Side-chain swaps in an antibody against CutA

A lone arginine stands out among the acidic and aromatic residues at this site on CutA, a bacterial divalent-cation tolerance protein. The binder is an antibody Fv, numbered sequentially along each chain. Every structure here is predicted, and every effect comes from comparing computed interfaces, not from measurement.

Target: MNPPAPSQVLIALSTAPDEAAATAIARAMVEARVAACVNIVPQLRSIYRWRGRVEEAGEWLLLIKTAADRRTDLQRVLDELHPYEVPELVFIDVVDGLPAYLRWVLDETREGTPGTAA

Starting design and first baseline: VH: EVQLVQSGAEVKKPGESLKISCKGSGYAFSSFFTGWVRQMPGKGLEWMGDILPKNSKITYSEKFKVQVTISADKSISTAYLQWSSLKASDTAMYYCARNKFIARDGEHYYMDYWGQGTLVTVSS VL: DIVMTQTPLSLSVTPGQPASISCRSSQSLLHSNGNTYLHWYLQKPGQSPQLLIYKVSNRFSGVPDRFSGSGSGTDFTLKISRVEAEDVGVYYCSQTLQTPPTFGQGTKVEIK

Computed backbone of the complex, before any changes:
């Protein structure tokens, strides 16, 4: 069995305004199989320009392990559940990784059709 | 899936109290404003106010702020609209809706998901 | 309060024909951030309102592409390119530039 190409796996980064939103989004992404895993990192300080002013906020980072072919559905889940219309979402290429882990990410992000009984 | 489910229709007499509910599911209820909208029979839509459950921030329409109380219980993902003494003129359909913010300021939004409505009838 | 005025208040349309609804606000809905806070909702008979269009021209998820919004400043239009039976109901424009958010009086669309 050929090891998966690292480029089939992406890391996505997003942020949530609070723990409840981060948790709901992360859980929904895994349940919908648009992410294999979501790490939630608390105590993020975001400093950014908004409406001409530099602002800062406490946020929660979502570090999302997903497959490249799931990007559109991942965006859809995020859009439905995020409090903001335009949340942060960027994708980062994976250049290499443990082959079993990369395969696990791909396997856990398949759009499920219920299998026939064995 | 995102859903808002409201309590059932009410038939009341003037002077009675009433508390109707709106339960949000499928999303982080406490992280979104939940708004209340009145529709009088045969009439249009009127915004009454909203609440952000995570910090209990409430904004009322000036028209409604002495007539109703808005509250929430985030532990059961439920917002409430409450009258201490109903009047016949309170007869209307009442909707709750989830506010989706266009910007981080929390003031510019659209209502993307709505409850099914609660019909309140107040008659002698 | 910002007053929203819709025209016409009632519209009877043959299936398959276009429809157009106008909405005028008592002041500009353009914010200094470049956004215009004008939205459209549809209330089908016996149902709650549902979001169609947000920020003038953005279709909400699941809304057919026969619905389109346009306009700027104080004058806005919702167009339905080919009216279908499922499009009957009352259409409302709404502003969220200022508290309180306000709605137009509604435009009832019927099939003849």
């Amino acid at each position: 069995m050929n090891p998966p190409a690292p480029s089939q796996v992406l890391i996505a980064l997003s942020t949530a305004p609070d723990e409840a939103a981060a948790t709901a989004i992360a859980r929904a992404m895994v349940e919908a199989r648009v992410a294999a895993c979501v790490n939630i990192v608390p105590q993020l300080r975001s400093i950014y320009r908004w409406r001409g002013r530099v602002e800062e906020a406490g946020e929660w980072l979502l570090l999302i392990k997903t497959a490249a072919d799931r990007r559109t559905d991942l965006q859809r889940v995020l859009d439905e559940l995020h409090p903001y219309e335009v949340p942060e979402l960027v994708f980062i290429d994976v250049v290499d990784g443990l082959p079993a882990y990369l395969r696990w990410v791909l396997d856990e992000t398949r759009e499920g059709t219920p299998g026939t009984a064995a | 899936e995102v859903q808002l489910v409201q309590s059932g229709a009410e038939v009341k007499k003037p002077g009675e109290s009433l508390k109707i509910s709106c339960k949000g599911s499928g999303y982080a209820f406490s992280s979104f404003f939940t708004g209340w909208v009145r529709q009088m029979p045969g009439k249009g839509l009127e915004w009454m106010g909203d609440i952000l459950p995570k910090n209990s921030k409430i904004t009322y329409s000036e028209k409604f702020k002495v007539q109703v109380t808005i509250s929430a219980d985030k532990s059961i993902s439920t917002a409430y609209l409450q009258w201490s003494s109903l009047k016949a003129s309170d007869t209307a359909m009442y909707y709750c809706a989830r506010n989706k913010f266009i910007a981080r300021d929390g003031e510019h939004y659209y209502m993307d998901y709505w409850g099914q409505g609660t019909l309140v009838t107040v008659s002698s | 309060d910002i007053v929203m005025t819709q025209t016409p208040l009632s519209l009877s349309v043959t299936p398959g024909q276009p429809a157009s609804i106008s909405c005028r606000s008592s002041q500009s809905l353009l914010h200094s951030n470049g956004n215009t806070y004008l939205h459209w909702y549809l209330q089908k008979p016996g149902q709650s309102p549902q979001l169609l269009i947000y920020k003038v021209s953005n279709r909400f998820s699941g809304v057919p592409d026969r619905f389109s919004g346009s306009g700027s400043g104080t004058d806005f239009t919702l167009k339905i390119s080919r009216v279908e039976a499922e499009d009957v109901g009352v259409y409302y424009c709404s502003q969220t530039l200022q508290t309180p958010p306000t709605f137009g009086q509604g435009t009832k669309v019927e099939i003849k």

Round 1 puts isoleucine in place of heavy-chain Ser31 and asparagine in place of heavy-chain Asp105, and predicted affinity is far lower. The serine, in CDR-H1, hydrogen-bonds to target Asp18, and the aspartate, in CDR-H3, forms a salt bridge with target Arg51. The swaps remove both hydroxyl and charge, but the variant's pose is uncertain, and either loss could be responsible.

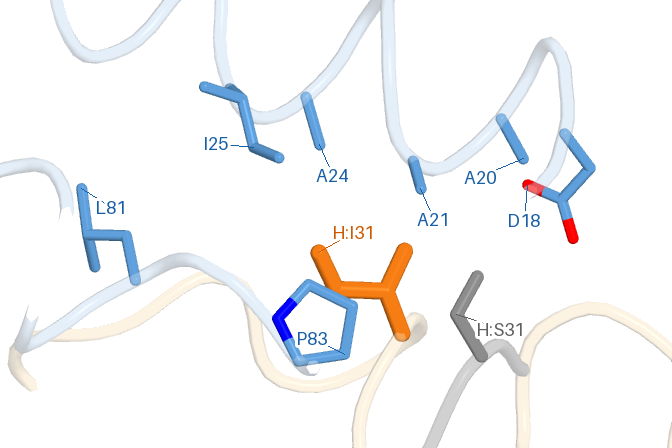
Isoleucine (orange) replaces heavy-chain Ser31 (gray), with target Asp18, Ala20 and Ala21 in blue. Only one of the repeated predictions is pictured each time, with dashes for its possible hydrogen bonds; a bond that most other predictions lack is treated as absent in the text.

Round 2, glutamine in place of heavy-chain Phe101, is strongly disfavored by the calculation. This CDR-H3 residue makes backbone-to-backbone hydrogen bonds with target Pro83 and Glu85. Glutamine could make them too, so the contacts do not explain why the variant cannot be placed reliably.

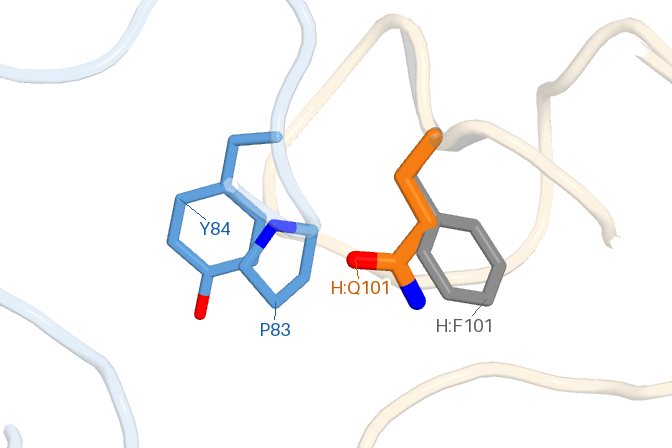
Glutamine replaces heavy-chain Phe101, overlaid on the baseline pose by target Pro83 and Tyr84.

With tyrosine in place of heavy-chain Phe32 and asparagine in place of light-chain Tyr37 in round 3, predicted affinity decreases sharply. The phenylalanine rests against target His82 and Pro83, where an added hydroxyl may fit poorly. Light-chain Tyr37 has no steady target contact but could support neighboring loops. No dependable pose emerges to test either idea.

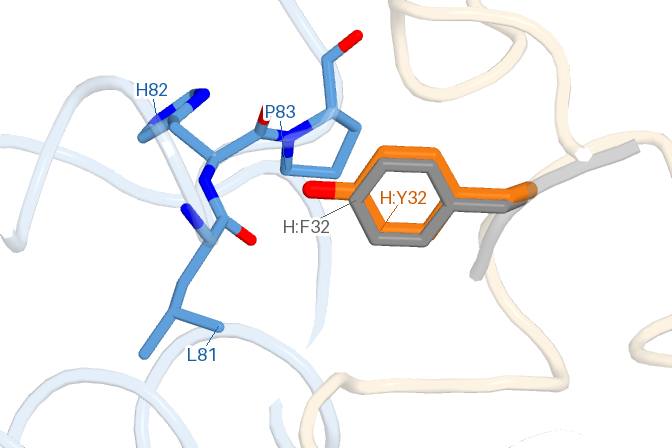
Tyrosine replaces heavy-chain Phe32, overlaid on the baseline pose by target Leu81, His82 and Pro83.

Round 4 tries histidine in place of heavy-chain Ser30, and predicted affinity is lower. The serine only grazes target Ala20, and the histidine finds no lasting partner, so extra bulk seems to offer nothing at this edge.

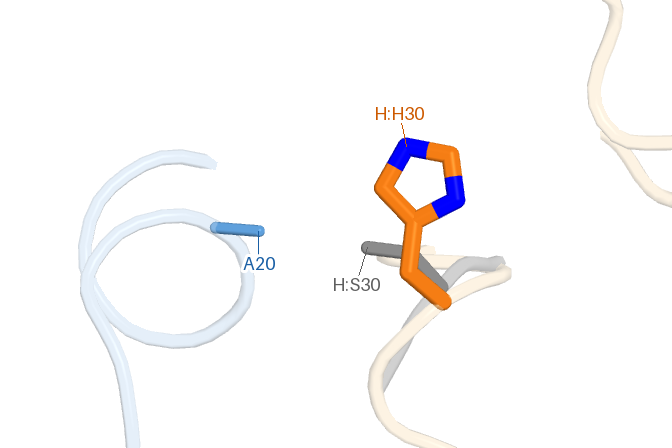
Histidine replaces heavy-chain Ser30 near target Ala20.

Round 5 combines aspartate in place of heavy-chain His108 with phenylalanine in place of light-chain Asn33, a pair the calculation strongly disfavors. The histidine makes no consistent target contact, while the asparagine, in CDR-L1, lies against target Arg51. The variant's placement is unresolved, and the two effects cannot be separated.

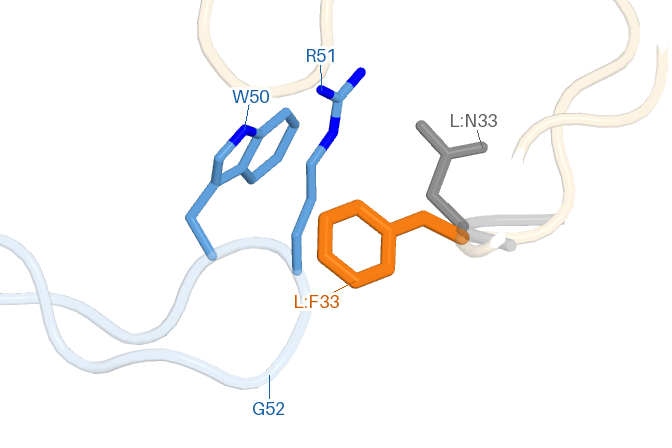
Phenylalanine replaces light-chain Asn33, overlaid on the baseline pose by target Trp50 and Arg51.

In round 6, phenylalanine in place of heavy-chain Lys100 leaves predicted affinity far lower. The lysine hydrogen-bonds to the backbone of target Asp79 and His82, where a helix ends, and lies along Pro83 and Tyr84. An amino group suits the free carbonyls of a helix end. A phenyl ring cannot donate those bonds, which plausibly explains the lack of a convincing pose.

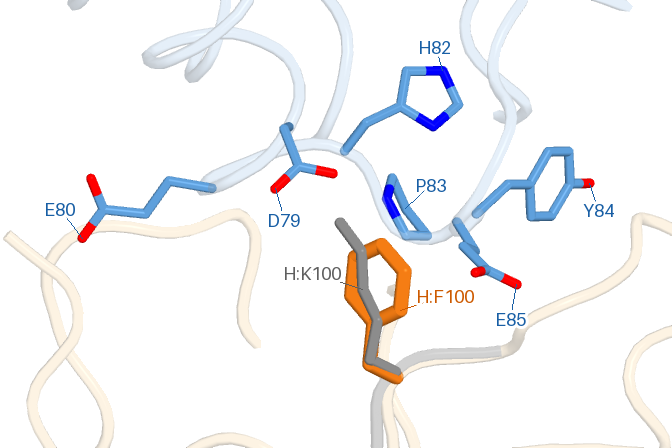
Phenylalanine replaces heavy-chain Lys100, overlaid on the baseline pose by target Asp79, His82 and Tyr84.

Round 7 brings lysine in place of heavy-chain Arg98 and histidine in place of light-chain Tyr54, and predicted affinity decreases. The arginine hydrogen-bonds to the backbone of target Glu80, and the framework tyrosine leans on target Glu85. Both replacements are shorter and may not reach, although the modelled complex is too uncertain to tell.

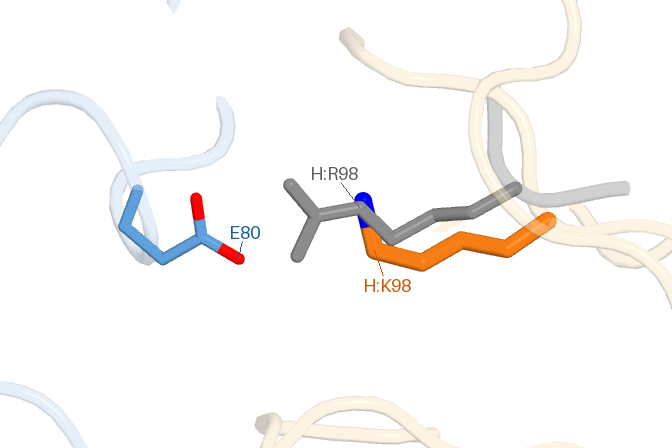
Lysine replaces heavy-chain Arg98 near target Glu80.

Round 8, with glycine in place of heavy-chain Ser31 and glutamine in place of heavy-chain Tyr113, is heavily disfavored by the calculation. Glycine lacks the hydroxyl that bonds to target Asp18, and glutamine lacks the phenol that touches and hydrogen-bonds to target Glu80. Either could matter, and no trustworthy pose results. The starting design remains the baseline.

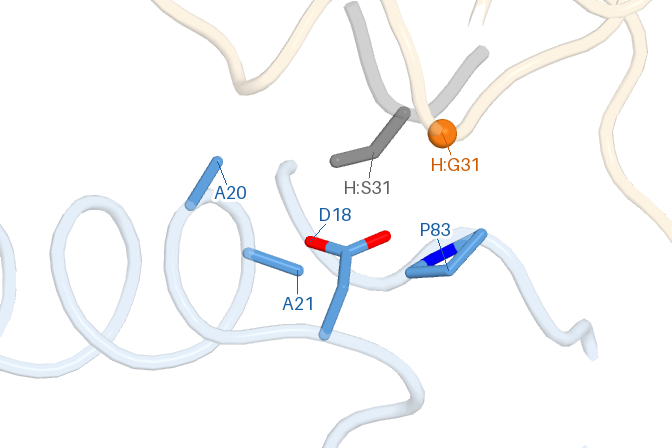
Glycine replaces heavy-chain Ser31 near target Asp18, Ala20 and Ala21.

Round 9 puts arginine in place of heavy-chain Tyr109 and tryptophan in place of light-chain Asn33, and predicted affinity is higher. Neither residue at heavy-chain position 109 steadily touches CutA. The tryptophan keeps the contact with target Arg51, perhaps as a cation–π interaction, but it cannot take sole credit, and the pair with phenylalanine here fares badly in round 5. Elsewhere, heavy-chain Lys100 gains contact with target Glu85, and heavy-chain Tyr113 loses its hydrogen bond to target Glu80. Both swaps enter the baseline.

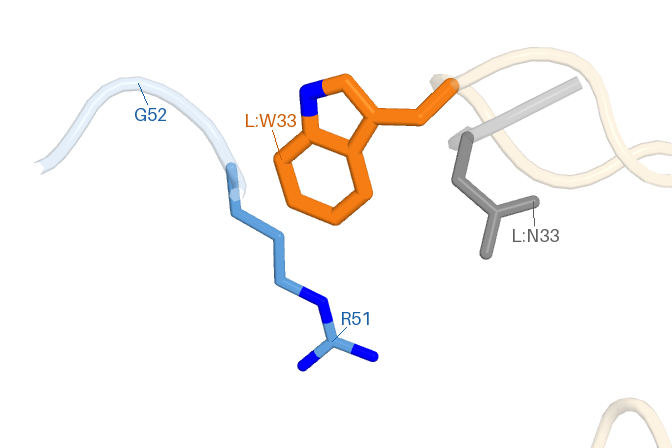
Tryptophan replaces light-chain Asn33 near target Arg51 and Gly52.

With aspartate in place of heavy-chain Ala28 and lysine in place of heavy-chain Ile102 in round 10, predicted affinity decreases steeply. The alanine sits against target Ala20 and Ala21, a nonpolar helical patch likely to suit a carboxylate poorly. The isoleucine just brushes target Glu85. Without a reliable pose, neither new charge can be singled out.

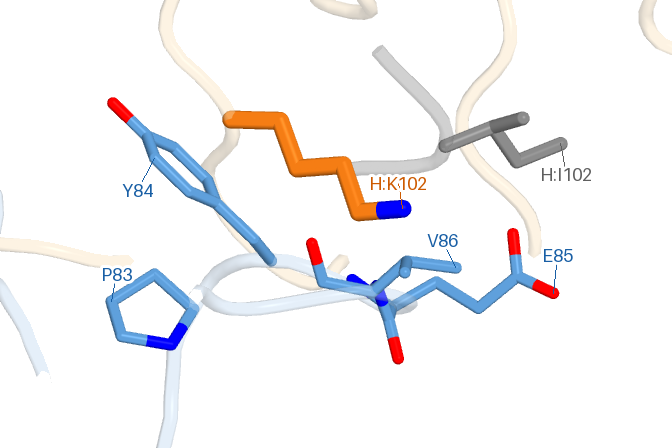
Lysine replaces heavy-chain Ile102, overlaid on the baseline pose by target Tyr84, Glu85 and Val86.

Round 11, aspartate in place of heavy-chain Ala103, is favored by the calculation. The alanine touches only target Trp50. The aspartate keeps that contact and also reaches target Arg51, forming a salt bridge. Since this is a single swap, the new charge pair is the likely reason, and it is carried forward.

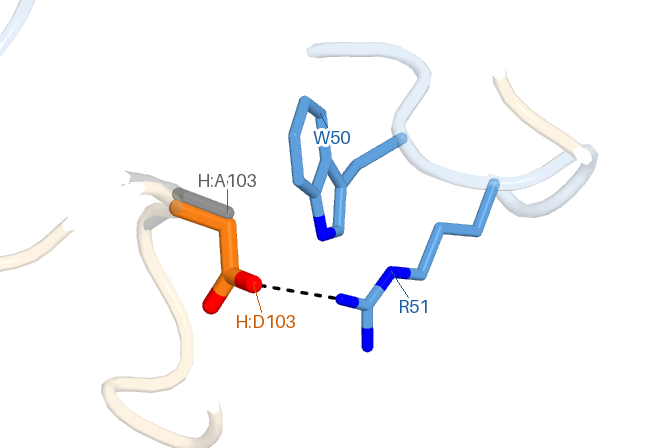
Aspartate replaces heavy-chain Ala103 near target Trp50 and Arg51.

Round 12 tries phenylalanine in place of heavy-chain Asp103, and predicted affinity is lower. The ring leaves target Trp50 and Arg51 for Tyr48 and Tyr84. Among other shifts, light-chain Trp33 loses target Arg51, and heavy-chain Lys100 trades target Tyr84 and Glu85 for Pro83. The aromatic packing apparently does not repay the lost salt bridge and disturbed neighbors.

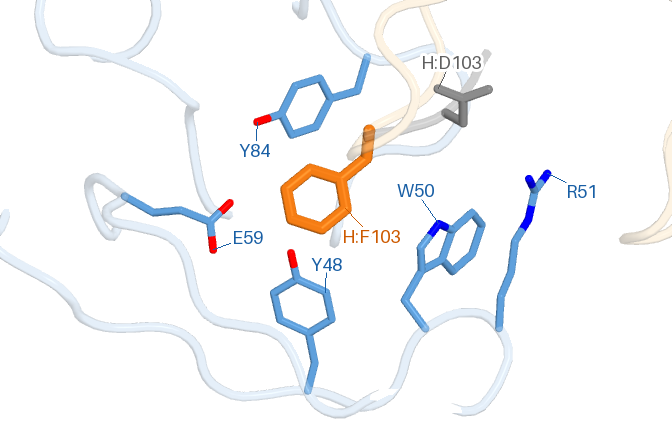
Phenylalanine replaces heavy-chain Asp103 among target Tyr48, Trp50, Arg51 and Tyr84.

In round 13, alanine in place of heavy-chain Asp103 and asparagine in place of heavy-chain Asp105 are together disfavored by the calculation. Both salt bridges to target Arg51 disappear. The alanine now touches target Tyr84, while the asparagine meets target Trp50 and hydrogen-bonds to Glu55. Light-chain Tyr54 also parts from target Glu85. Neutral contacts seem a poor substitute for pairing the arginine's charge.

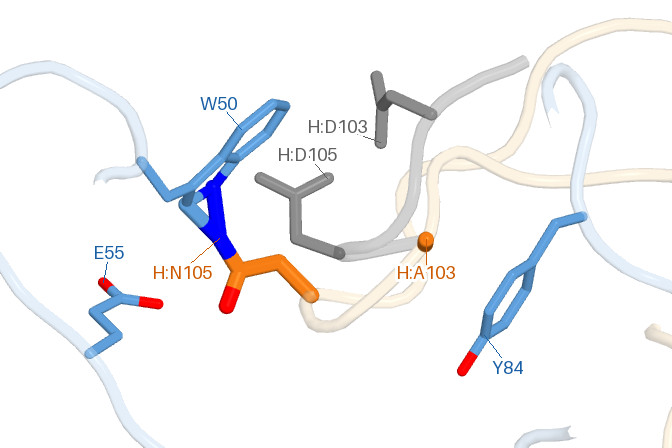
Alanine and asparagine replace heavy-chain Asp103 and Asp105 near target Trp50, Glu55 and Tyr84, with the old binder overlaid on the new pose.

Round 14 again puts glutamine in place of heavy-chain Phe101, and predicted affinity is essentially unchanged. The backbone bonds to target Pro83 and Glu85 persist, as does contact with Tyr84. Packing against target Pro83 goes, while heavy-chain Phe32 picks up target Leu81. The contrast with round 2 suggests that the intervening swaps anchor the complex well enough to spare the ring. The baseline keeps phenylalanine.

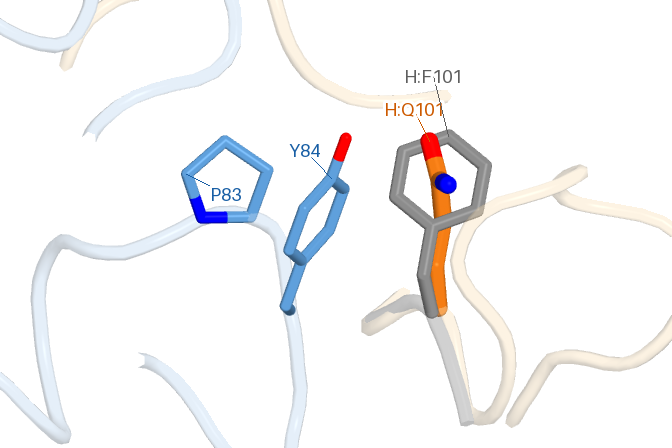
Glutamine replaces heavy-chain Phe101 near target Pro83 and Tyr84.

Round 15 pairs glutamine in place of heavy-chain Phe101 with aspartate in place of light-chain Trp33, and predicted affinity increases. The glutamine behaves as it does alone, so the gain probably belongs to the aspartate, which keeps the tryptophan's contact with target Arg51 and adds a salt bridge. One possible cost is that heavy-chain Asp105 now sits near the like charge of target Glu55 and no longer pairs with the arginine. Both swaps are kept.

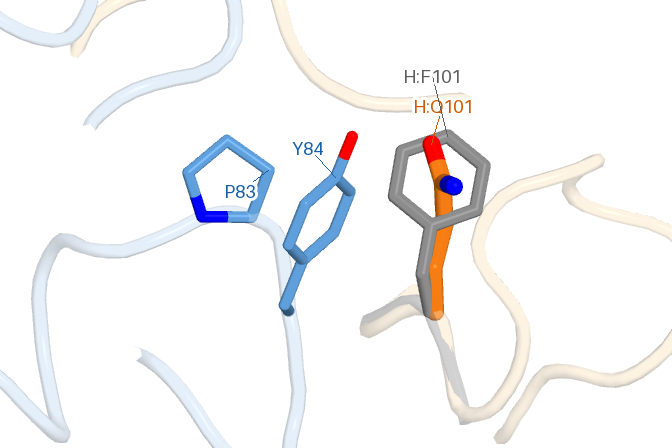
Glutamine replaces heavy-chain Phe101, shown with target Pro83 and Tyr84.

The round 15 design is the best overall, with far higher predicted affinity than the start. It carries heavy-chain Gln101, Asp103 and Arg109, and light-chain Asp33.

Final design: VH: EVQLVQSGAEVKKPGESLKISCKGSGYAFSSFFTGWVRQMPGKGLEWMGDILPKNSKITYSEKFKVQVTISADKSISTAYLQWSSLKASDTAMYYCARNKQIDRDGEHRYMDYWGQGTLVTVSS VL: DIVMTQTPLSLSVTPGQPASISCRSSQSLLHSDGNTYLHWYLQKPGQSPQLLIYKVSNRFSGVPDRFSGSGSGTDFTLKISRVEAEDVGVYYCSQTLQTPPTFGQGTKVEIK

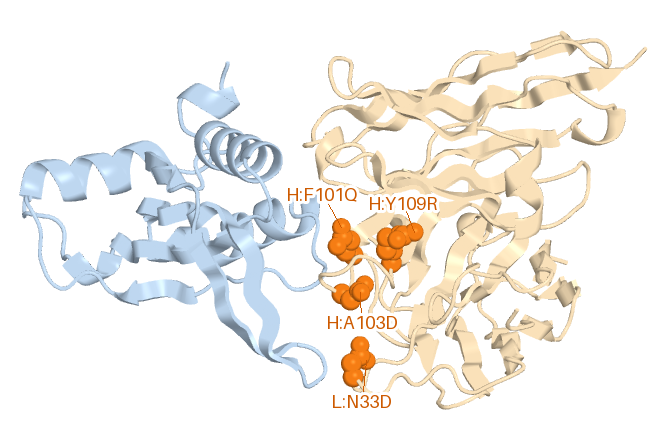
The final complex shows CutA in pale blue, the antibody in pale orange, and side chains that differ from the start as orange spheres.

The predictions most clearly favor carboxylates around target Arg51, supplied from heavy-chain position 103 and light-chain position 33. They also favor heavy-chain Lys100 as a donor to the target's helix end, with the backbone of heavy-chain position 101 bonded to target Pro83 and Glu85. That position tolerates glutamine only in the improved background. Salt bridges from heavy-chain Lys54 and Arg104 and light-chain Lys55 to target Asp18, Glu59 and Glu85, respectively, appear in both starting and final models but go untested.

On weaker evidence, mostly from paired swaps, the predictions favor keeping heavy-chain Ala28, Ser30 and Ser31 small, with a hydroxyl facing target Asp18, and retaining heavy-chain Phe32 and Arg98. They disfavor phenylalanine at heavy-chain position 100 or 103, and neutralizing the acidic residues that face target Arg51.